Designing a nanobody against a WGR domain-containing protein

The target, from Epsilonproteobacteria: MQFHQRMQRATKENNIRYYEIEISKNLFGDYFIERTYGSIKYKSFTGKRVNYFSSKDEALLFFEKIVKLKEKRGYKIHLD

The starting nanobody: QVQLVESGGGLVQAGGSLRLSCAASGSISSLDVMGWYRQAPGKQRDFLAVIYSDDLTQYADSVKGRFTISRDNAKNTAYLQMNSLKVEDTAVYYCAAEDLGDEDEEYWGQGTQVTVSS

The site has a helical side, where the target's L61, F62, I66 and L69 lie among E58, K65, K70 and R73, and a strand side bearing R9, R17, Y19, R35, Y37 and R49. The binder's CDR1 and CDR2 meet the helical side, while its acidic CDR3 spans both.

All structures and binding effects here are model predictions, so experiments might disagree. Numbering is sequential along each chain, and every step edits the baseline, the best binder so far.

Q: Are S30Y and G101Y predicted to help or harm binding?

A: They harm it badly. The binder's S30 hydrogen-bonded to target R73, and its G101 backbone to target K70. The variant has no reliable pose; either bulky ring might crowd these contacts.

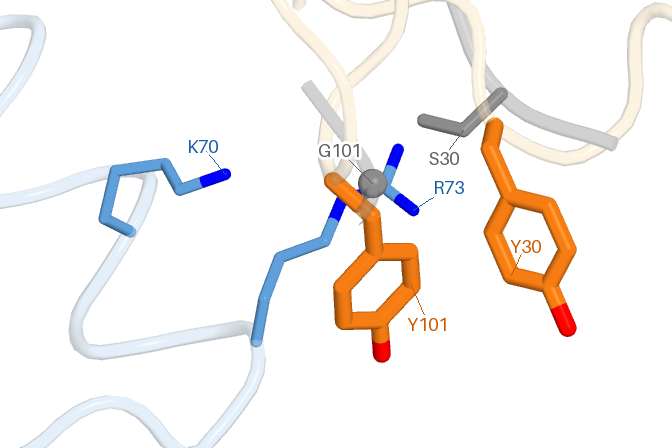
G101Y and S30Y with target K70 and R73, old side chains in gray, new in orange and target residues in blue. The close-ups each come from a single predicted structure, whose polar contacts are dashed; the text follows the consensus of the predictions, so the two can differ.

Q: How should we classify the predicted effect of S30P, D54G and D102K on affinity?

A: Strongly reducing, with no dependable pose. The edits remove the binder's hydrogen bond to target R73 and its salt bridges from D54 to K65 and D102 to R9. Lysine may also be repelled by the arginines nearby.

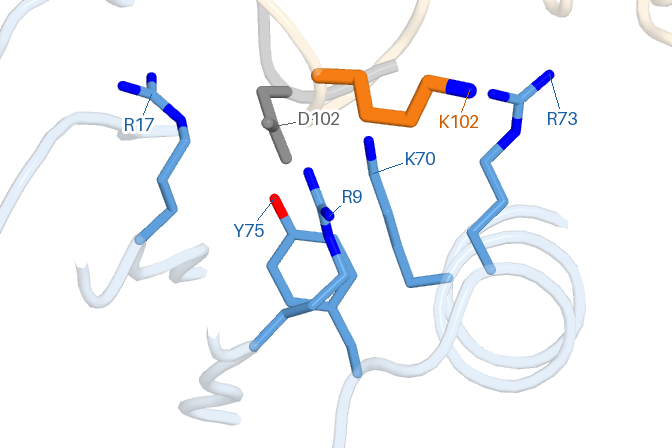
D102K with target R9, R17 and Y75.

Q: Do V33I, Y52F and E103D weaken or strengthen modelled binding?

A: They strengthen it, and become the baseline. In CDR1, I33 now reaches target F62. In CDR2, F52 keeps the tyrosine's contact with target K65 and adds F62 and L69, while CDR3's shorter D103 retains the salt bridge to target R17. Better hydrophobic packing is a plausible cause, though no edit is isolated.

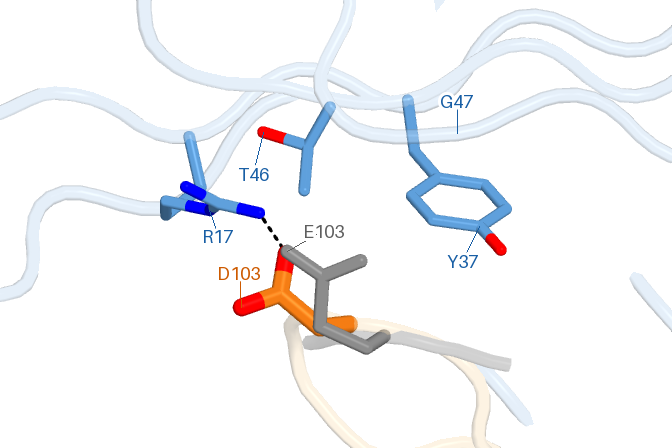
E103D with target R17, Y37 and T46.

Q: What is the net computed effect of D32N, F52I and D54A?

A: A loss in binding. Neutralizing the binder's D32 and D54 removes salt bridges to target R73 and K65, and the smaller I52 holds only target F62. Binder S30 and D99 also release R73.

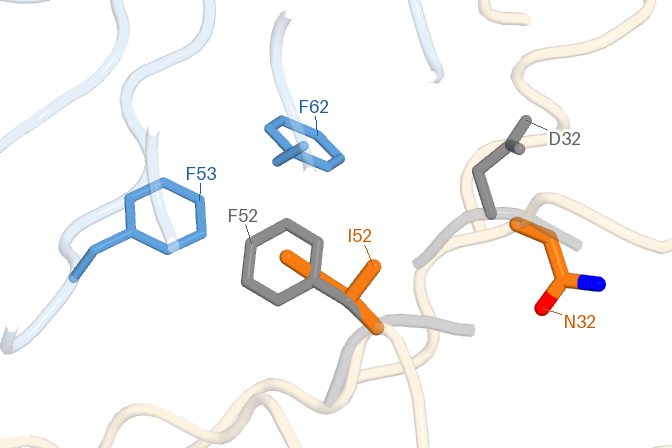
F52I and D32N with target F53 and F62.

Q: Is any binding penalty expected from E98K, L100G and D103F?

A: Yes, a heavy one, and no trustworthy pose emerges. The binder's E98 and D103 paired with target R35 and R17, and its L100 rested on L69. Giving up charge pairing and packing together probably costs too much.

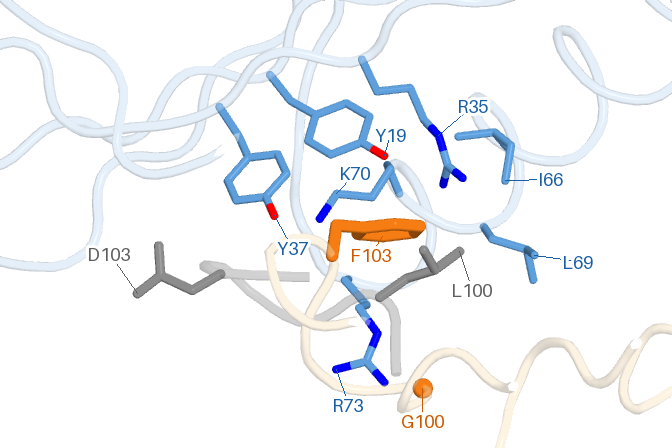
L100G and D103F with target R35, Y37 and L69.

Q: Where do the predictions place Q58L, Y59A and D102E relative to the baseline?

A: About level, so the baseline stays. The binder's L58 trades a hydrogen bond to target E58 for packing that includes F53, and its Y59 had little contact to lose. Binder E102 drops the salt bridge to target R9 but keeps backbone bonding to R17.

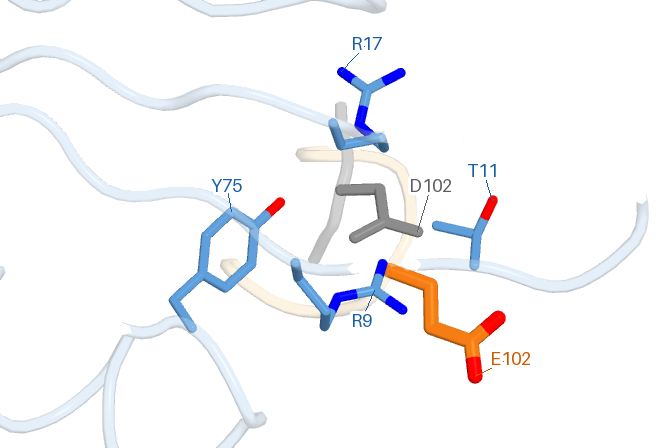
D102E with target R9, R17 and Y75.

Q: Should we expect D32Y and F52D to help or harm binding?

A: To harm it greatly; the complex cannot be placed with confidence. The binder loses D32's salt bridge to target R73, and a carboxylate replaces the ring lying against target F62, K65 and L69. Burying charge there is likely costly.

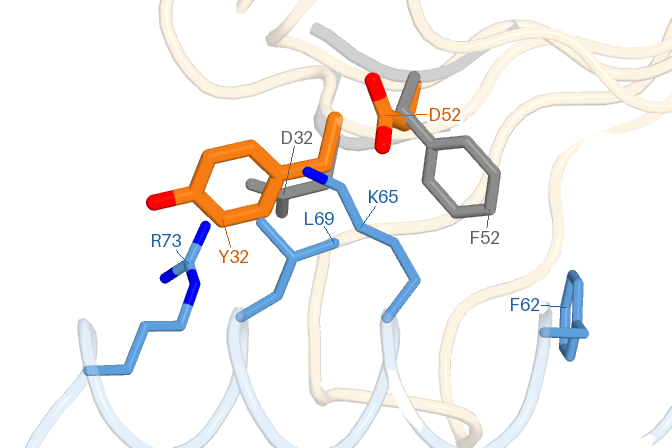
F52D and D32Y with target F62, L69 and R73.

Q: Are I33L and F52L predicted to be affinity-enhancing, affinity-reducing or neutral?

A: Neutral, and they are not kept. The binder's L33 adds target I66 to F62, and its L52 covers the same residues as phenylalanine. An aromatic ring at 52 thus seems optional in this pairing.

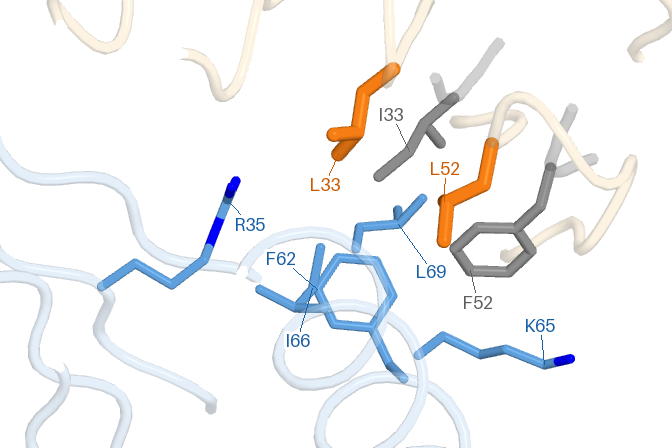
F52L and I33L with target F62, K65, I66 and L69.

Q: Do Q58L and D102Y weaken or strengthen computed binding?

A: Neither; it holds steady. The binder's L58 packs against target F53, L61 and F62, while its Y102 swaps aspartate's polar contacts for packing on target R9 and T11. New packing may offset the lost bonds.

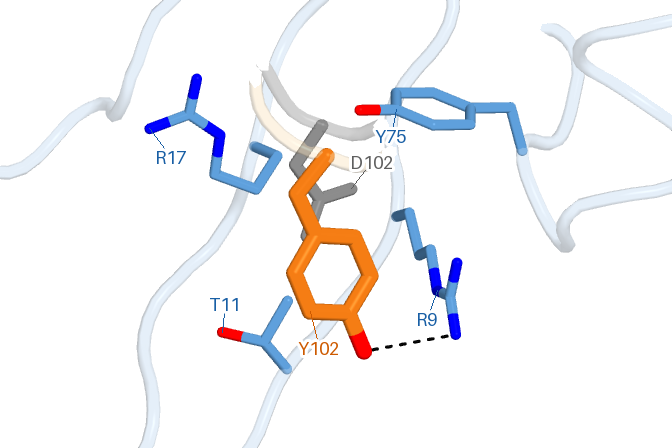
D102Y with target R9, T11 and R17.

Q: What net effect is predicted for L100R and E105V?

A: A large loss, with no settled pose. The binder's E105 only grazed target R49, whereas its L100 lay on L69, with backbone bonds to K70 and R73. Arginine beside those positive residues is the likelier culprit.

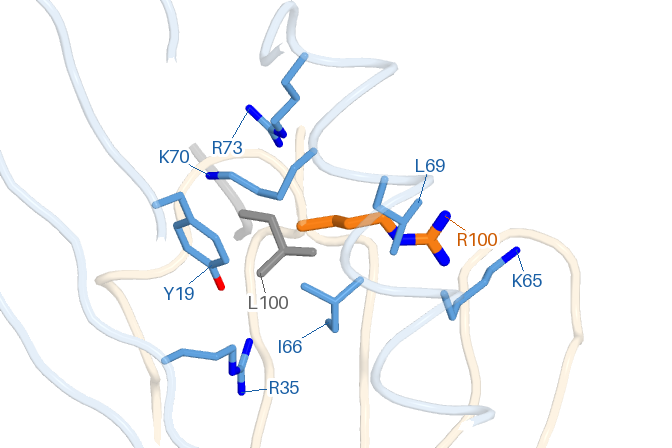
L100R with target L69, K70 and R73.

Q: Is there a modelled binding penalty from L56Y and E106L?

A: None; it is a gain, and both join the baseline. The binder's L56 hardly reached target L61, but Y56 lies against both L61 and K65. In CDR3, L106 gives up a salt bridge to target R49 yet still packs against it. The ring's wider coverage may explain the gain, though the edits come together.

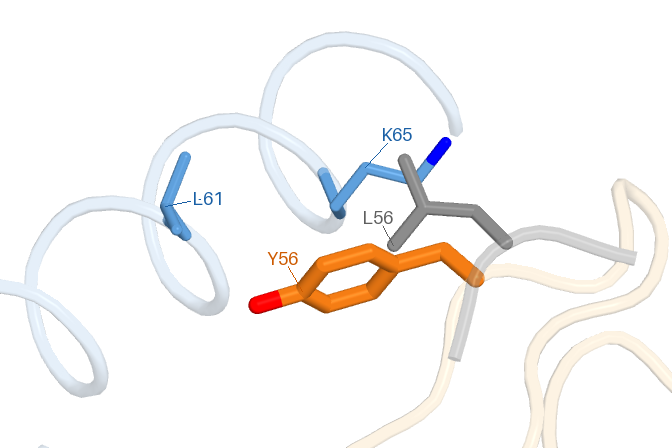
L56Y with target L61 and K65.

Q: Where do Y56W, L100N and G101V stand against the baseline in predicted binding?

A: Roughly level. The binder's larger W56 adds target F62, and its N100 still touches L69 and bonds to K70 through the backbone. Binder V101 loses glycine's bond to K70, and contacts with target R73 thin out, so gains and losses may cancel.

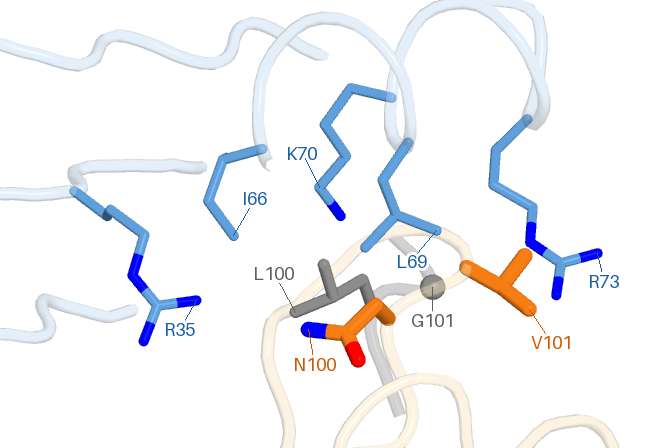
L100N and G101V with target L69, K70 and R73.

Q: Do Y56F, D103S and L106R help or harm computed binding?

A: Neither, really. The binder's F56 packs as tyrosine did, suggesting the hydroxyl matters little. Its S103 loses the salt bridge to target R17, and its R106 brings like charge near target R49, but a new bridge from binder E98 to R49 may compensate.

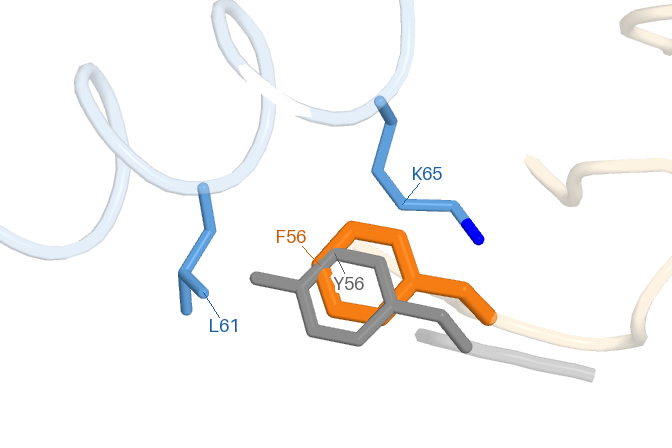
Y56F with target L61 and K65.

Q: How would we classify F52L, Y56A and L100E for predicted affinity?

A: Sharply reducing, with no convincing pose. Leucine at 52 was tolerated earlier, so suspicion falls on removing the binder's ring from target L61 and K65, and on placing charge against target L69.

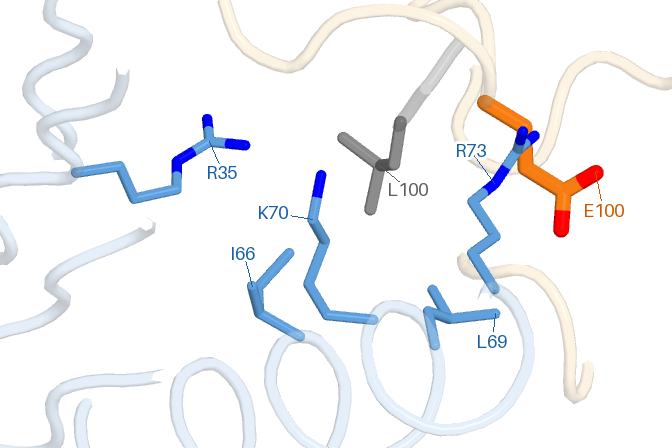
L100E with target I66, L69 and K70.

Q: Are Y56H, L100N and D102T expected to weaken or strengthen binding?

A: To weaken it severely, leaving the pose uncertain. The edits make the binder more polar against target L61 and L69 and remove its salt bridge to R9. Both N100 and other replacements at 102 were tolerated earlier, so histidine, threonine or the combination may be responsible.

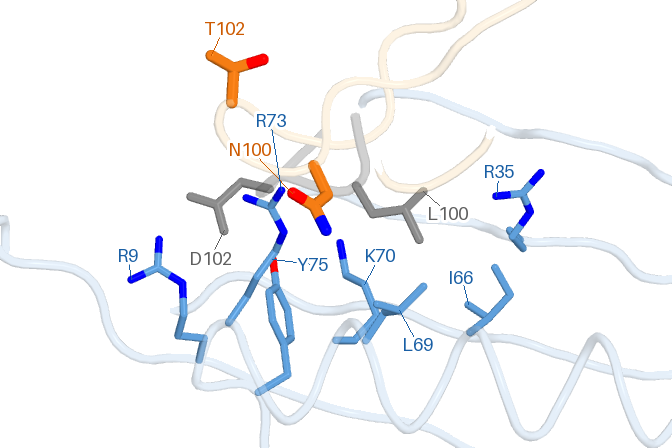
D102T and L100N with target R9, L69 and Y75.

Q: What is the net modelled effect of S30N, D102P and D103S?

A: Essentially none. The binder's N30 keeps the hydrogen bond to target R73. Its P102 and S103 give up salt bridges to target R9 and R17, but proline packs on R9 and T11 and preserves the backbone bond to R17. These acids appear replaceable.

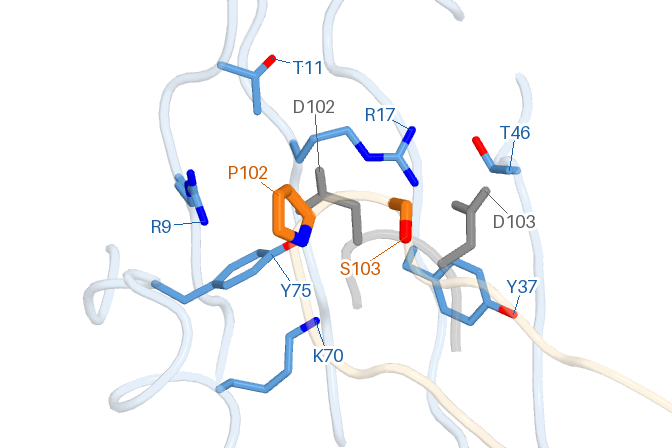
D102P and D103S with target R9, T11 and R17.

Q: Do the predictions show any binding penalty from F52W and D103W?

A: Yes, a penalty. The binder's W52 touches the same target residues as F52, while its W103 loses the salt bridge to target R17. Serine lost that bridge harmlessly, so bulk may be the trouble: binder S30 and D99 also slip off target R73.

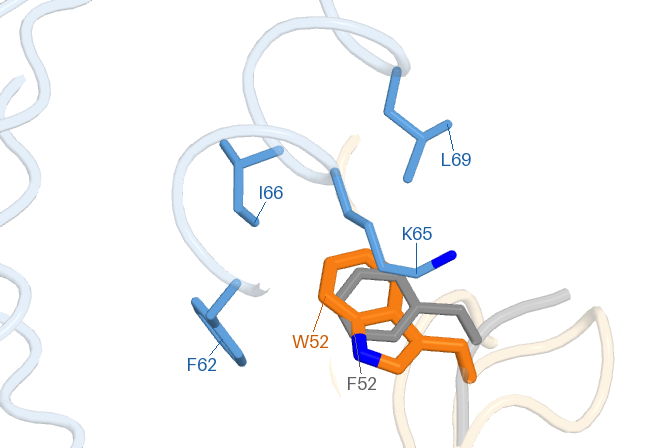
F52W with target F62, K65, I66 and L69.

Q: Where does predicted binding stand with L31F, S53I and T57A?

A: Ahead of the baseline, so these are carried forward. None of these binder positions in CDR1 and CDR2 held the target steadily before, and now I53 merely brushes target L69. The contacts do not explain the gain.

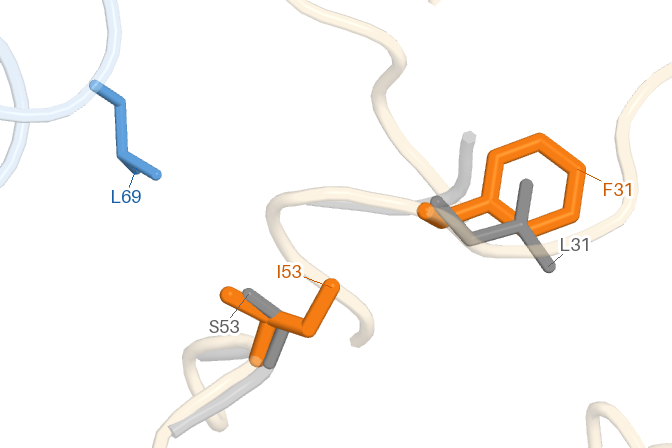
S53I and L31F with target L69.

Q: Are I33L, D54K and L100P predicted to help or harm binding?

A: They harm it badly, and no reliable pose results. I33L was tolerated before. D54K turns the binder's salt bridge with target K65 into a likely repulsion, and proline may distort the backbone that bonds to target K70 and R73.

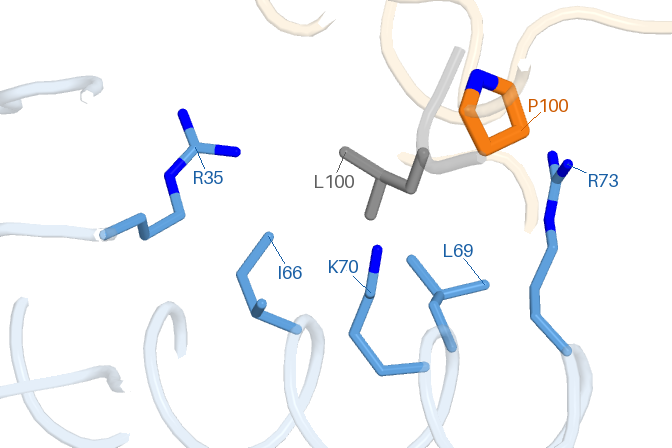
L100P with target L69, K70 and R73.

The best design carries L31F, V33I, Y52F, S53I, L56Y, T57A, E103D and E106L. It has a confidently modelled interface and is predicted to bind far better than the start.

Its sequence: QVQLVESGGGLVQAGGSLRLSCAASGSISSFDIMGWYRQAPGKQRDFLAVIFIDDYAQYADSVKGRFTISRDNAKNTAYLQMNSLKVEDTAVYYCAAEDLGDDDELYWGQGTQVTVSS

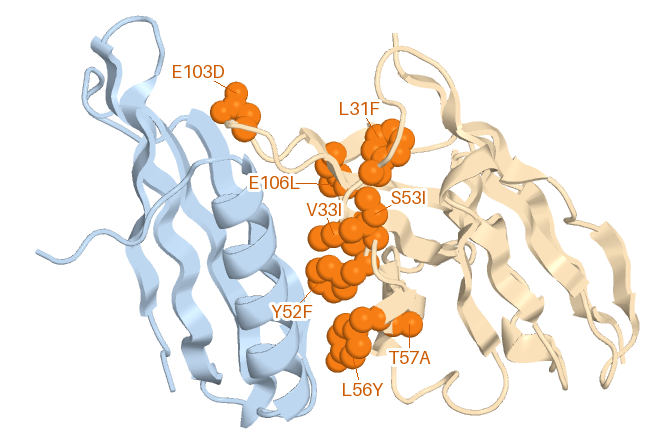
The whole final complex, target pale blue and binder pale orange, with side chains that differ from the start as orange spheres.

What, then, does this target want? The predictions favor hydrophobic packing on its helical side: phenylalanine at binder position 52, or leucine in some settings, against target F62, K65 and L69; tyrosine, phenylalanine or tryptophan at 56 over L61 and K65; and leucine at 100 on L69, followed by a glycine whose backbone bonds to K70.

Around that patch they favor acids facing the target's positive charges: binder D32 and D99 at R73, D54 at K65, E98 at R35, and D104 at R35 and K70. D99 and D104 are never edited, so their importance is inferred from contacts alone. Aspartates at binder 102 and 103 suit target R9 and R17, but both positions allow some neutral replacements.

The predictions disfavor losing the acids at binder positions 32 and 54, charge at 52 or 100, glycine or proline at 100, lysine facing the target's basic residues, and large rings at 103. Each of these warnings rests on combined edits, so none is established on its own.